Substitutions in an antibody Fv modelled against a bacterial BspA family protein

The starting design is an antibody Fv set against a bacterial leucine-rich repeat surface protein of the BspA family, or possibly one domain of it. All structures and binding effects here are computed, not measured.

Target sequence: MKHKPTNVFELKELVRNEKINLGDIDTSNVGSFGLLFQNSTRKDFSGIETWGTSNVTYMVGTFSGAKHFNQDISSWDVSNVFEMSNMFLDADSFNQVVKWLGCS

Starting design: VH: EVQLVESGGGLVQPGKSLKLSCEASGFTISDNNMHWVRQAPGRGLESVAYIGSIRNRIKYADAVKGRFTVSRDNAKNLLFLQMNILKSEDTAMYYCARGDDPSLYWGQGTMVTVSS VL: DIQMTQSPSSLPASLGDRVTINCQASQDVGYALNWYQQKPGKAPKLLIYYIDRLEDGVPSRFSGSGSGRDSSFTISSLESEDIGSYYCQQAFTELKTFGPGTKLEIK

Computed backbone of the complex, before any changes:
Amino acid sequence: MKHKPTNVFELKELVRNEKINLGDIDTSNVGSFGLLFQNSTRKDFSGIETWGTSNVTYMVGTFSGAKHFNQDISSWDVSNVFEMSNMFLDADSFNQVVKWLGCS
Amino acid sequence: EVQLVESGGGLVQPGKSLKLSCEASGFTISDNNMHWVRQAPGRGLESVAYIGSIRNRIKYADAVKGRFTVSRDNAKNLLFLQMNILKSEDTAMYYCARGDDPSLYWGQGTMVTVSS
Amino acid sequence: DIQMTQSPSSLPASLGDRVTINCQASQDVGYALNWYQQKPGKAPKLLIYYIDRLEDGVPSRFSGSGSGRDSSFTISSLESEDIGSYYCQQAFTELKTFGPGTKLEIK
């Protein structure tokens, strides 16, 4: 792992850089994914499926307006997430069946 | 139209019990995180209780643990706050609120006065 | 629990003044920080969410700024209808925590 952010603001700066492979980010010290990819223009989300998410409690609007996002994130551990409203609002390309979302 | 209507407030003596109700319309209580928030006269806002929609987690403020119980009746779309062993410091306007991410959607409140 | 502090506690100001209220959280709350206005006898009304986002229907003279620990709320030019109490609120945890409030009074 080449990057180990400690908060959502540091993580957001990393993911805004499209030259950074998302699989090179160790997310284990980040407790919030709120607005992380809001209105993101990123097209390649490969590696995001490998993120450690067990310490994340807040996922409001994580992919809101991320028009190109369509990565399968069923592997994410969302057992500690209490809030994920608008997670995919206006994520126009999103078309995955994600078991922890219920009827998607 | 979304509405939250609290009821059941009133004047009660210390040590007694009171049950507050919140009737929701325009949305389903069981699909939402629900909150009770209170405000003592002339004082600030204090969260009292939380009941979550996803995992039915229940949280209480330390000041009310063991005395207050939050619950809901999903068939009737009602949220409740059972308040036992009431103290004068529990005197407040009690608001029912929906977790209307990013914030709270508030009812109009019901006044509880605990006085001998 | 996340403790929220707010300053000042009371703020007398004149019409047309620029008013700033500060809020601090005891730990990082990410973007989950909101500002409410409360008029006497009424439920709180949301003004600002996600630190700096203006709620629909709220006048543009209201704004927010800050980070996950330190945030501020500003009224660019105070109007008589802005009298009331103002609260910051963290939304990062199940039990929300509010700042102690700032009472805004027009001289």

The prefixes H: and L: mark the binder's heavy and light chains, and residues without a prefix are the target's. Numbering is sequential along each chain rather than following an antibody scheme.

The light chain covers a largely nonpolar patch. L:Tyr31 lies against Val8, Phe9, Lys12 and Leu35, L:Ile51 against Phe9, and L:Tyr50 against Leu35 and Val60. L:Ala32 and L:Phe92 meet Tyr58, and L:Arg53 hydrogen-bonds to Gln38. The heavy chain takes the loop around Phe82, a residue touched by both H:Ile54 and L:Glu94. H:Asn33 hydrogen-bonds to Glu83 and the Phe82 backbone, H:Arg55 bonds to the backbone just before them, and H:Asp101 sits near the similarly charged Glu83. Each trial modifies the parent, meaning the best design so far.

In trial 1, what does H:D101G/L:F92K do to affinity for the target?

Result: It lowers predicted affinity. In CDR-H3, glycine removes the negative charge near Glu83 but gives up the aspartate's packing on Val60 and Ser85. In CDR-L3, lysine only grazes Thr57 and Phe82, whereas L:Phe92 rests on Gly31, Ser32 and Tyr58. The lost packing probably outweighs any relief from repulsion, and the parent stays.

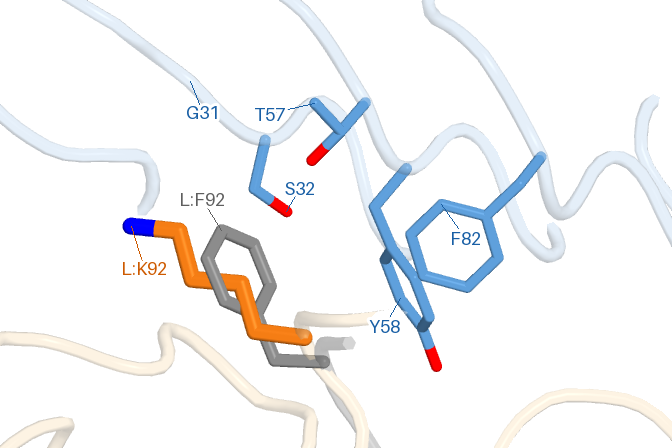
L:F92K beside the target's Gly31, Ser32, Thr57, Tyr58 and Phe82, with the old side chain in gray, the new one in orange and target residues in blue. The close-ups each come from a single predicted structure, whose polar contacts are dashed; only those that persist from model to model count as bonds in the text.

Should the trial 2 combination, H:D101K/L:Y31F/L:R53K, be avoided?

Result: Not necessarily; it is predicted to be about neutral. L:Phe31 keeps the tyrosine's packing partners, but L:Lys53 loses the hydrogen bond to Gln38. H:Lys101 just brushes Ser85 and forms no salt bridge with Glu83, which now has the acidic H:Asp100 against it. Gains and losses may cancel, and the substitutions are not kept.

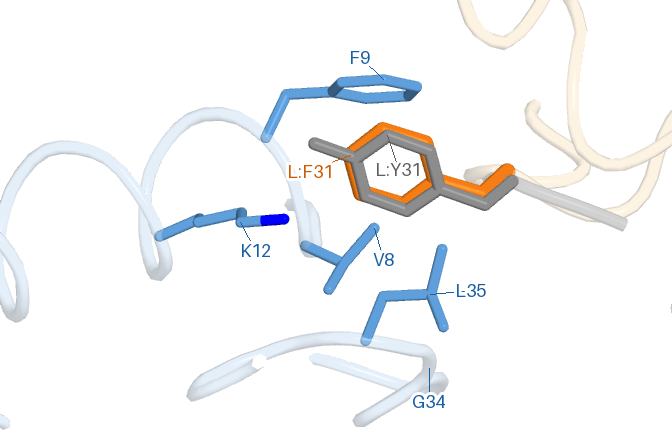
L:Y31F with the target's Val8, Phe9, Lys12, Gly34 and Leu35.

Does H:R55T/L:Y31A/L:F92L, in trial 3, leave binding unchanged?

Result: No, predicted binding falls sharply, and the variant cannot be placed reliably on the target. Threonine is probably too short for the backbone hydrogen bonds of H:Arg55, and both light-chain substitutions remove aromatic rings from the interface. Their separate effects are unknown.

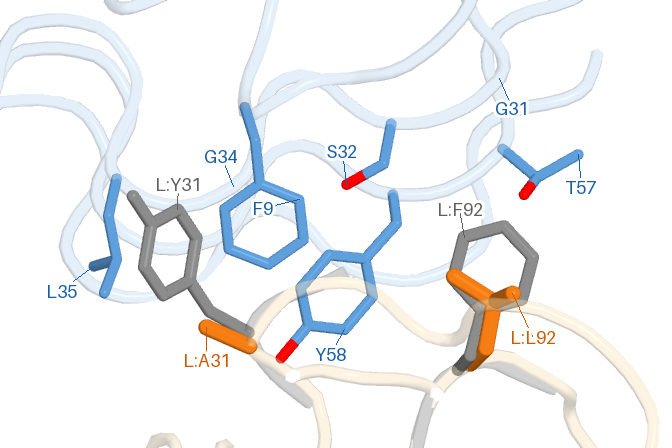
L:F92L and L:Y31A laid onto the parent's pose, near the target's Phe9, Gly31, Ser32, Leu35 and Tyr58.

With L:G30A/L:Y50D in trial 4, is binding tightened or loosened?

Result: Greatly loosened, by the look of the prediction, which offers no dependable pose. L:Gly30 in CDR-L1 lies at the edge of Val8 and Phe9, where an added methyl might crowd the loop. Aspartate in CDR-L2 would put a charge where L:Tyr50 covers Leu35 and Val60, a plausible penalty on so nonpolar a surface.

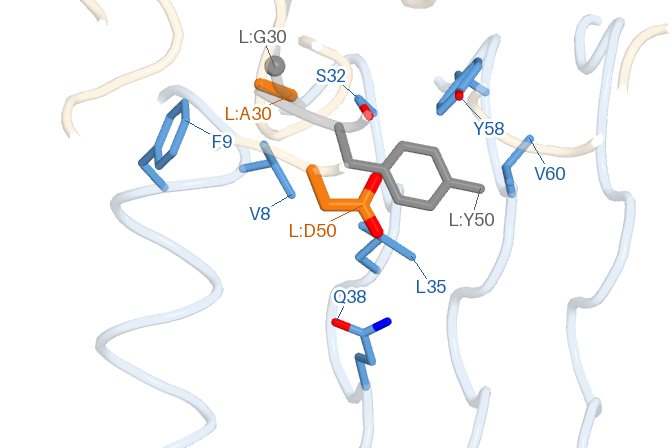
L:Y50D and L:G30A with target residues including Val8, Phe9, Leu35 and Val60.

What does trial 5, L:R53N/L:F92Y, do to affinity?

Result: Computed affinity goes down. The shorter L:Asn53 loses Gln38 and finds no lasting partner. L:Tyr92 stays on Gly31 and Ser32 but no longer packs against Tyr58, so even an added hydroxyl may unsettle this ring. Either loss could contribute, and the starting design remains the parent.

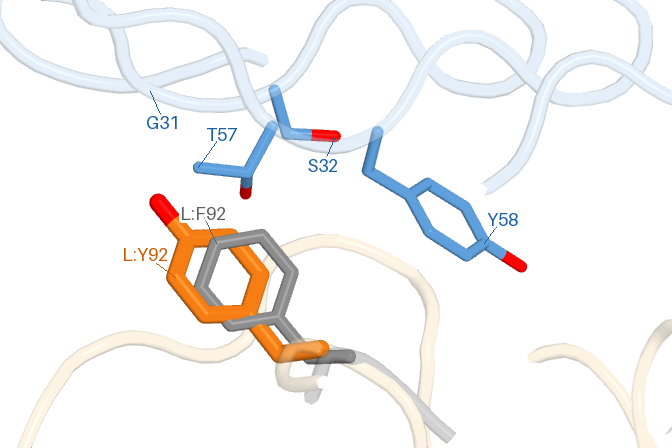
L:F92Y beside the target's Gly31, Ser32, Thr57 and Tyr58.

Should H:R55Y/H:D101Y/L:Y50R, the trial 6 variant, be avoided?

Result: Yes, predicted binding drops steeply, and its placement is uncertain. Bulky rings replace the arginine that bonds to the target's backbone and the small aspartate beside Ser85, while a charged group replaces the ring over Leu35 and Val60. Crowding and charge burial are both possible causes.

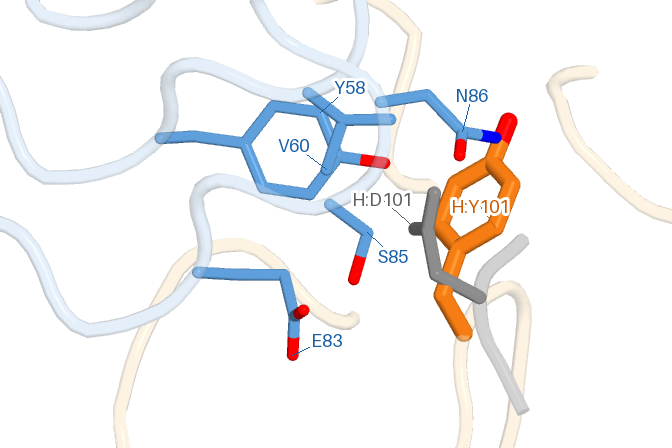
H:D101Y with the target's Tyr58, Val60, Glu83, Ser85 and Asn86.

Does H:N33H leave binding unchanged in trial 7?

Result: No, predicted binding goes up. This CDR-H1 histidine hydrogen-bonds to Glu83 and the Phe82 backbone just as asparagine does, so the contacts do not explain the gain. Its more rigid ring may hold those bonds in better geometry. As the only substitution, it earns the credit, and this variant becomes the parent.

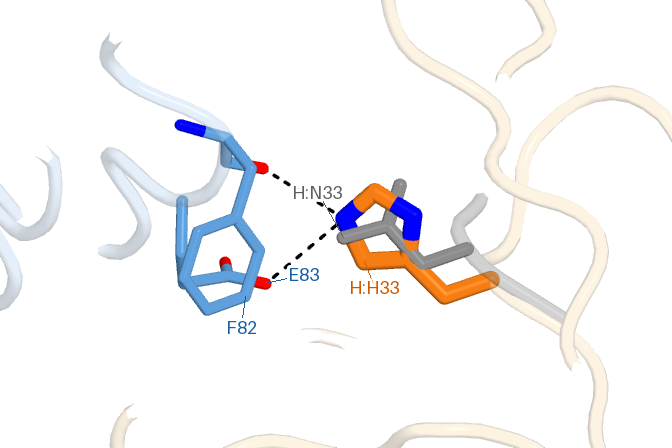
H:N33H next to the target's Phe82 and Glu83.

With H:H33T/L:Y50R in trial 8, is binding tightened or loosened?

Result: Much loosened, according to the model. H:Thr33 scarcely reaches Glu83 and makes none of the histidine's hydrogen bonds, while L:Arg50 keeps Leu35 but loses Val60. New contacts appear elsewhere, including a hydrogen bond from the L:Phe92 backbone to Thr57, but apparently do not compensate. The parent keeps H:His33 and L:Tyr50.

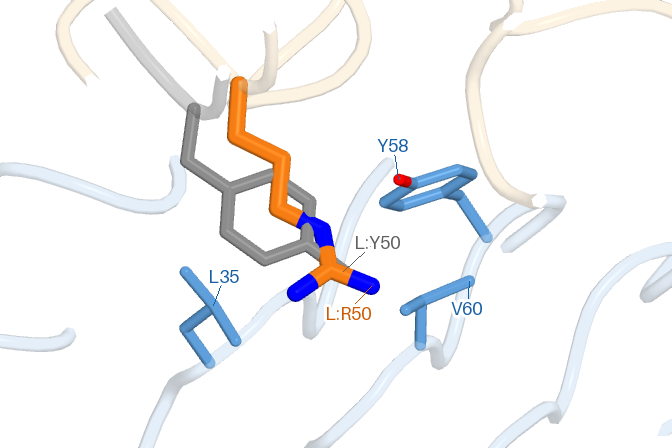
L:Y50R with the target's Leu35, Tyr58 and Val60.

In trial 9, what does H:H33N/H:G99T/L:Y50L do to affinity?

Result: It reduces modelled affinity. H:Asn33 retains the hydrogen bonds, and H:Thr99 in CDR-H3 makes only glancing contact with Glu83. L:Leu50 packs on Leu35 and Tyr58 instead of Leu35 and Val60, and H:Asp101 also leaves Val60. Undoing the gain of trial 7 could account for the decline, so this says little against the other substitutions. None is kept.

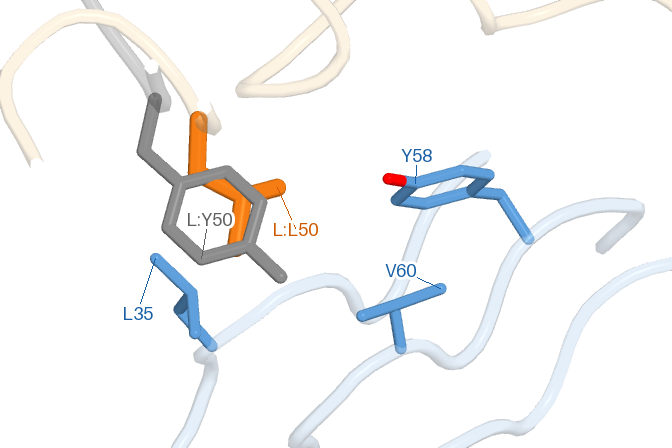
L:Y50L with the target's Leu35, Tyr58 and Val60.

Should trial 10's H:H33Y/H:R55V be avoided?

Result: Yes, binding is expected to fall a long way, and no trustworthy pose emerges. Tyrosine may be too long for the histidine's place beside Phe82 and Glu83. Valine cannot make the arginine's side-chain hydrogen bonds and may be too short to pack there instead.

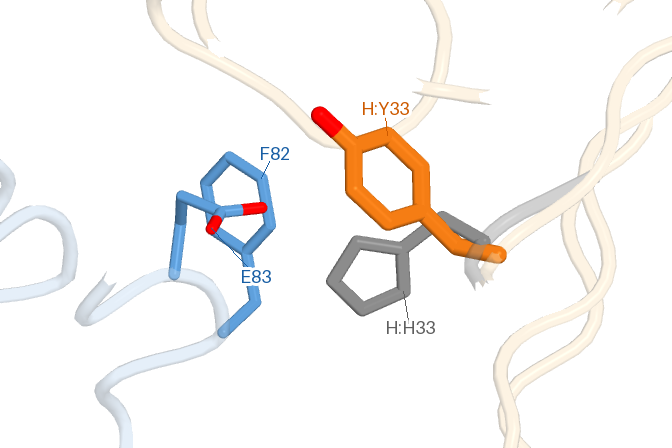
H:H33Y laid onto the parent's pose, beside the target's Phe82 and Glu83.

Does H:H33N/L:Y31F, in trial 11, leave binding unchanged?

Result: No, computed binding goes far down. H:Asn33 holds Glu83 but this time misses the Phe82 backbone, while L:Phe31 keeps the tyrosine's packing. The drop is larger than reversing trial 7 would suggest, hinting that the tyrosine's hydroxyl matters. Yet L:Y31F is also part of the neutral trial 2, so its own cost is uncertain.

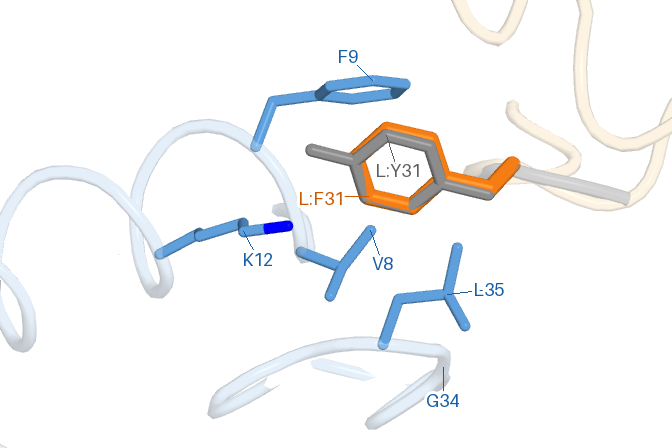
L:Y31F among the target's Val8, Phe9, Lys12, Gly34 and Leu35.

With H:R55L/H:G99T/L:Y50L in trial 12, is binding tightened or loosened?

Result: Tightened, by the look of the model. In CDR-H2, H:Leu55 trades the arginine's hydrogen bonds to the Val78, Ser79 and Val81 backbone for packing on Asn80, Val81 and Phe82. L:Leu50 covers Leu35 and Val60 as tyrosine does. H:Thr99 hardly meets Glu83, but nearby H:Asp101 leaves Val60 and gains backbone hydrogen bonds to Glu83 and Ser85.

Nonpolar packing around Phe82 may be worth more than exposed hydrogen bonds that compete with water. Trial 9 shares H:G99T/L:Y50L but lacks H:His33, so the comparison does not isolate H:R55L. All three substitutions enter the new parent.

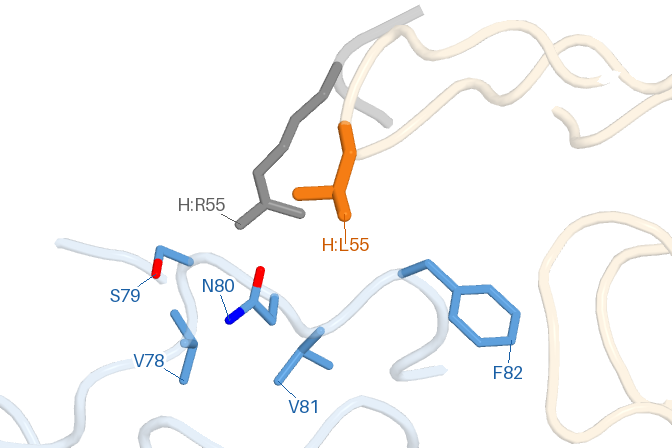
H:R55L along the target's Val78, Ser79, Asn80, Val81 and Phe82.

What does H:P102Y/L:L50E/L:E94Y do to affinity in trial 13?

Result: It cuts predicted affinity heavily, leaving the binding pose in doubt. Large rings replace H:Pro102, at the fringe of Ser85 and Asn86, and L:Glu94, against Phe82, and may not fit. Glutamate brings a charge to Leu35 and Val60, echoing the aspartate and arginine tried at L:50, though none of these is tested alone. The parent is unchanged.

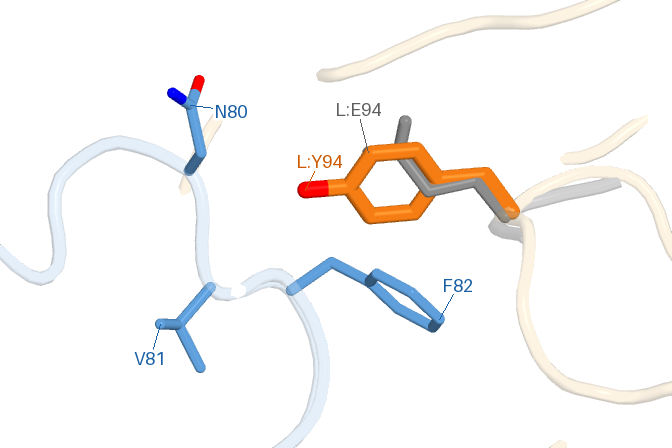
L:E94Y laid onto the parent's pose, near the target's Asn80, Val81 and Phe82.

Should H:D101N/H:P102S, in trial 14, be avoided?

Result: No, it boosts predicted binding. The parent's H:Asp101 hydrogen-bonds to Tyr58 and, through its backbone, to Glu83 and Ser85, whereas H:Asn101 bonds to Asn86. H:Ser102 takes over the bond to Tyr58 and packs on Tyr58 and Val60, far more engagement than the proline has. H:Asp100 also no longer lies close to Glu83. Less repulsion and a reseated CDR-H3 are likely reasons, and the pair is carried forward together.

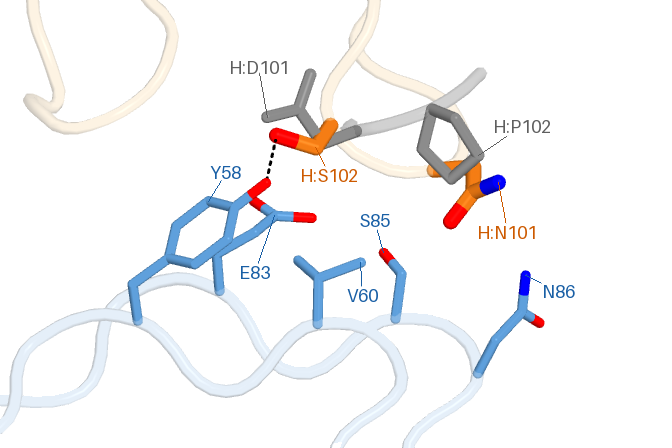
H:D101N/H:P102S with the target's Tyr58, Val60, Glu83, Ser85 and Asn86.

Does L:Y31W leave binding unchanged in trial 15?

Result: No, modelled binding drops markedly. In this parent, L:Tyr31 hydrogen-bonds to Lys12 as well as packing on Val8, Phe9, Lys12 and Leu35. Tryptophan keeps Phe9 and Leu35 and bonds to the Gly34 backbone, but loses Val8 and Lys12. This lone substitution suggests that reaching those helix residues matters more than ring size. The tyrosine stays.

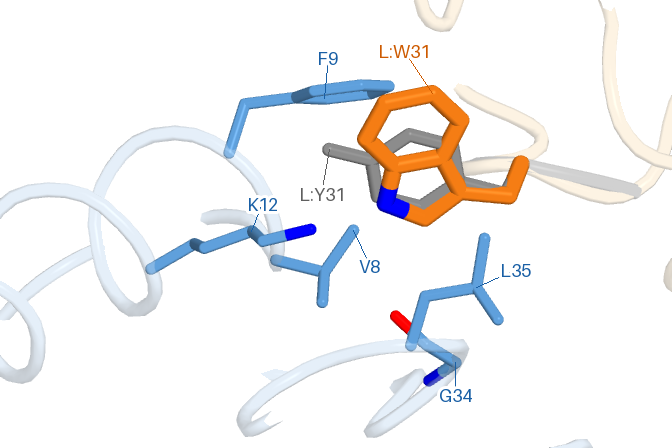
L:Y31W with the target's Val8, Phe9, Lys12, Gly34 and Leu35.

With H:N101S/H:S102D/L:Y31I in trial 16, is binding tightened or loosened?

Result: Loosened considerably, the prediction indicates. H:Ser101 preserves the bond to Asn86, and H:Asp102 keeps Tyr58 but loses Val60 and returns a negative charge to the loop. L:Ile31 packs on Phe9, Gly34, Leu35 and Tyr58, giving up Val8 and Lys12 as tryptophan does. That shared loss is a likely contributor, though the heavy-chain changes may add to it.

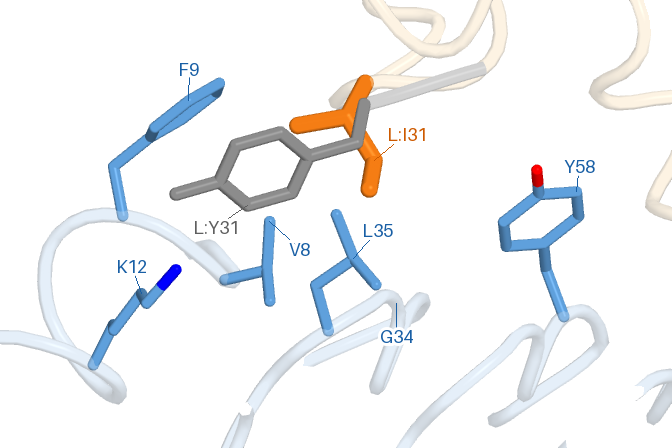
L:Y31I with the target's Val8, Phe9, Lys12, Gly34, Leu35 and Tyr58.

The best design overall comes from trial 14 and carries H:N33H/H:R55L/H:G99T/H:D101N/H:P102S/L:Y50L. It is predicted to bind far better than the starting design, with a confidently modelled interface.

Final design: VH: EVQLVESGGGLVQPGKSLKLSCEASGFTISDNHMHWVRQAPGRGLESVAYIGSILNRIKYADAVKGRFTVSRDNAKNLLFLQMNILKSEDTAMYYCARTDNSSLYWGQGTMVTVSS VL: DIQMTQSPSSLPASLGDRVTINCQASQDVGYALNWYQQKPGKAPKLLIYLIDRLEDGVPSRFSGSGSGRDSSFTISSLESEDIGSYYCQQAFTELKTFGPGTKLEIK

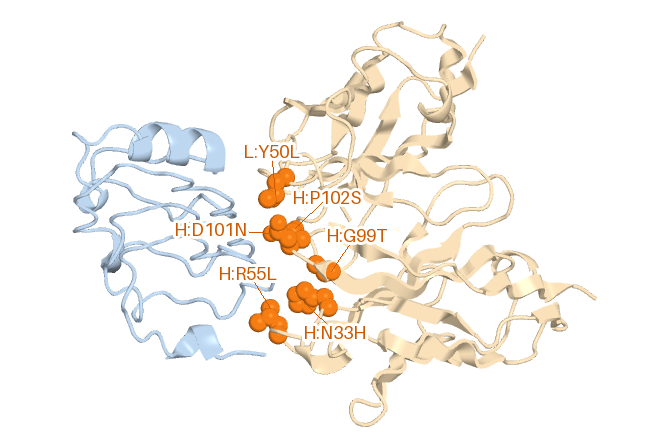
The whole final complex, with the target in pale blue, the binder in pale orange and side chains that differ from the start as orange spheres.

What, then, does this target want from a binder? The clearest preferences in the predictions are histidine at H:33, bonding to Glu83 and the Phe82 backbone, and tyrosine at L:31, spanning Val8, Phe9, Lys12 and Leu35. On evidence from combined substitutions, they also favor leucine at H:55 beside H:Ile54 on Phe82, a nonpolar side chain at L:50 over Leu35 and Val60, and phenylalanine at L:92 against Tyr58. At H:101 and H:102, small, neutral, polar residues suit Asn86 and Tyr58.

The predictions argue against tryptophan at L:31 and, less directly, against smaller aliphatic residues there, charges at L:50, threonine or tyrosine at H:33, and bulky or acidic residues at H:101 and H:102.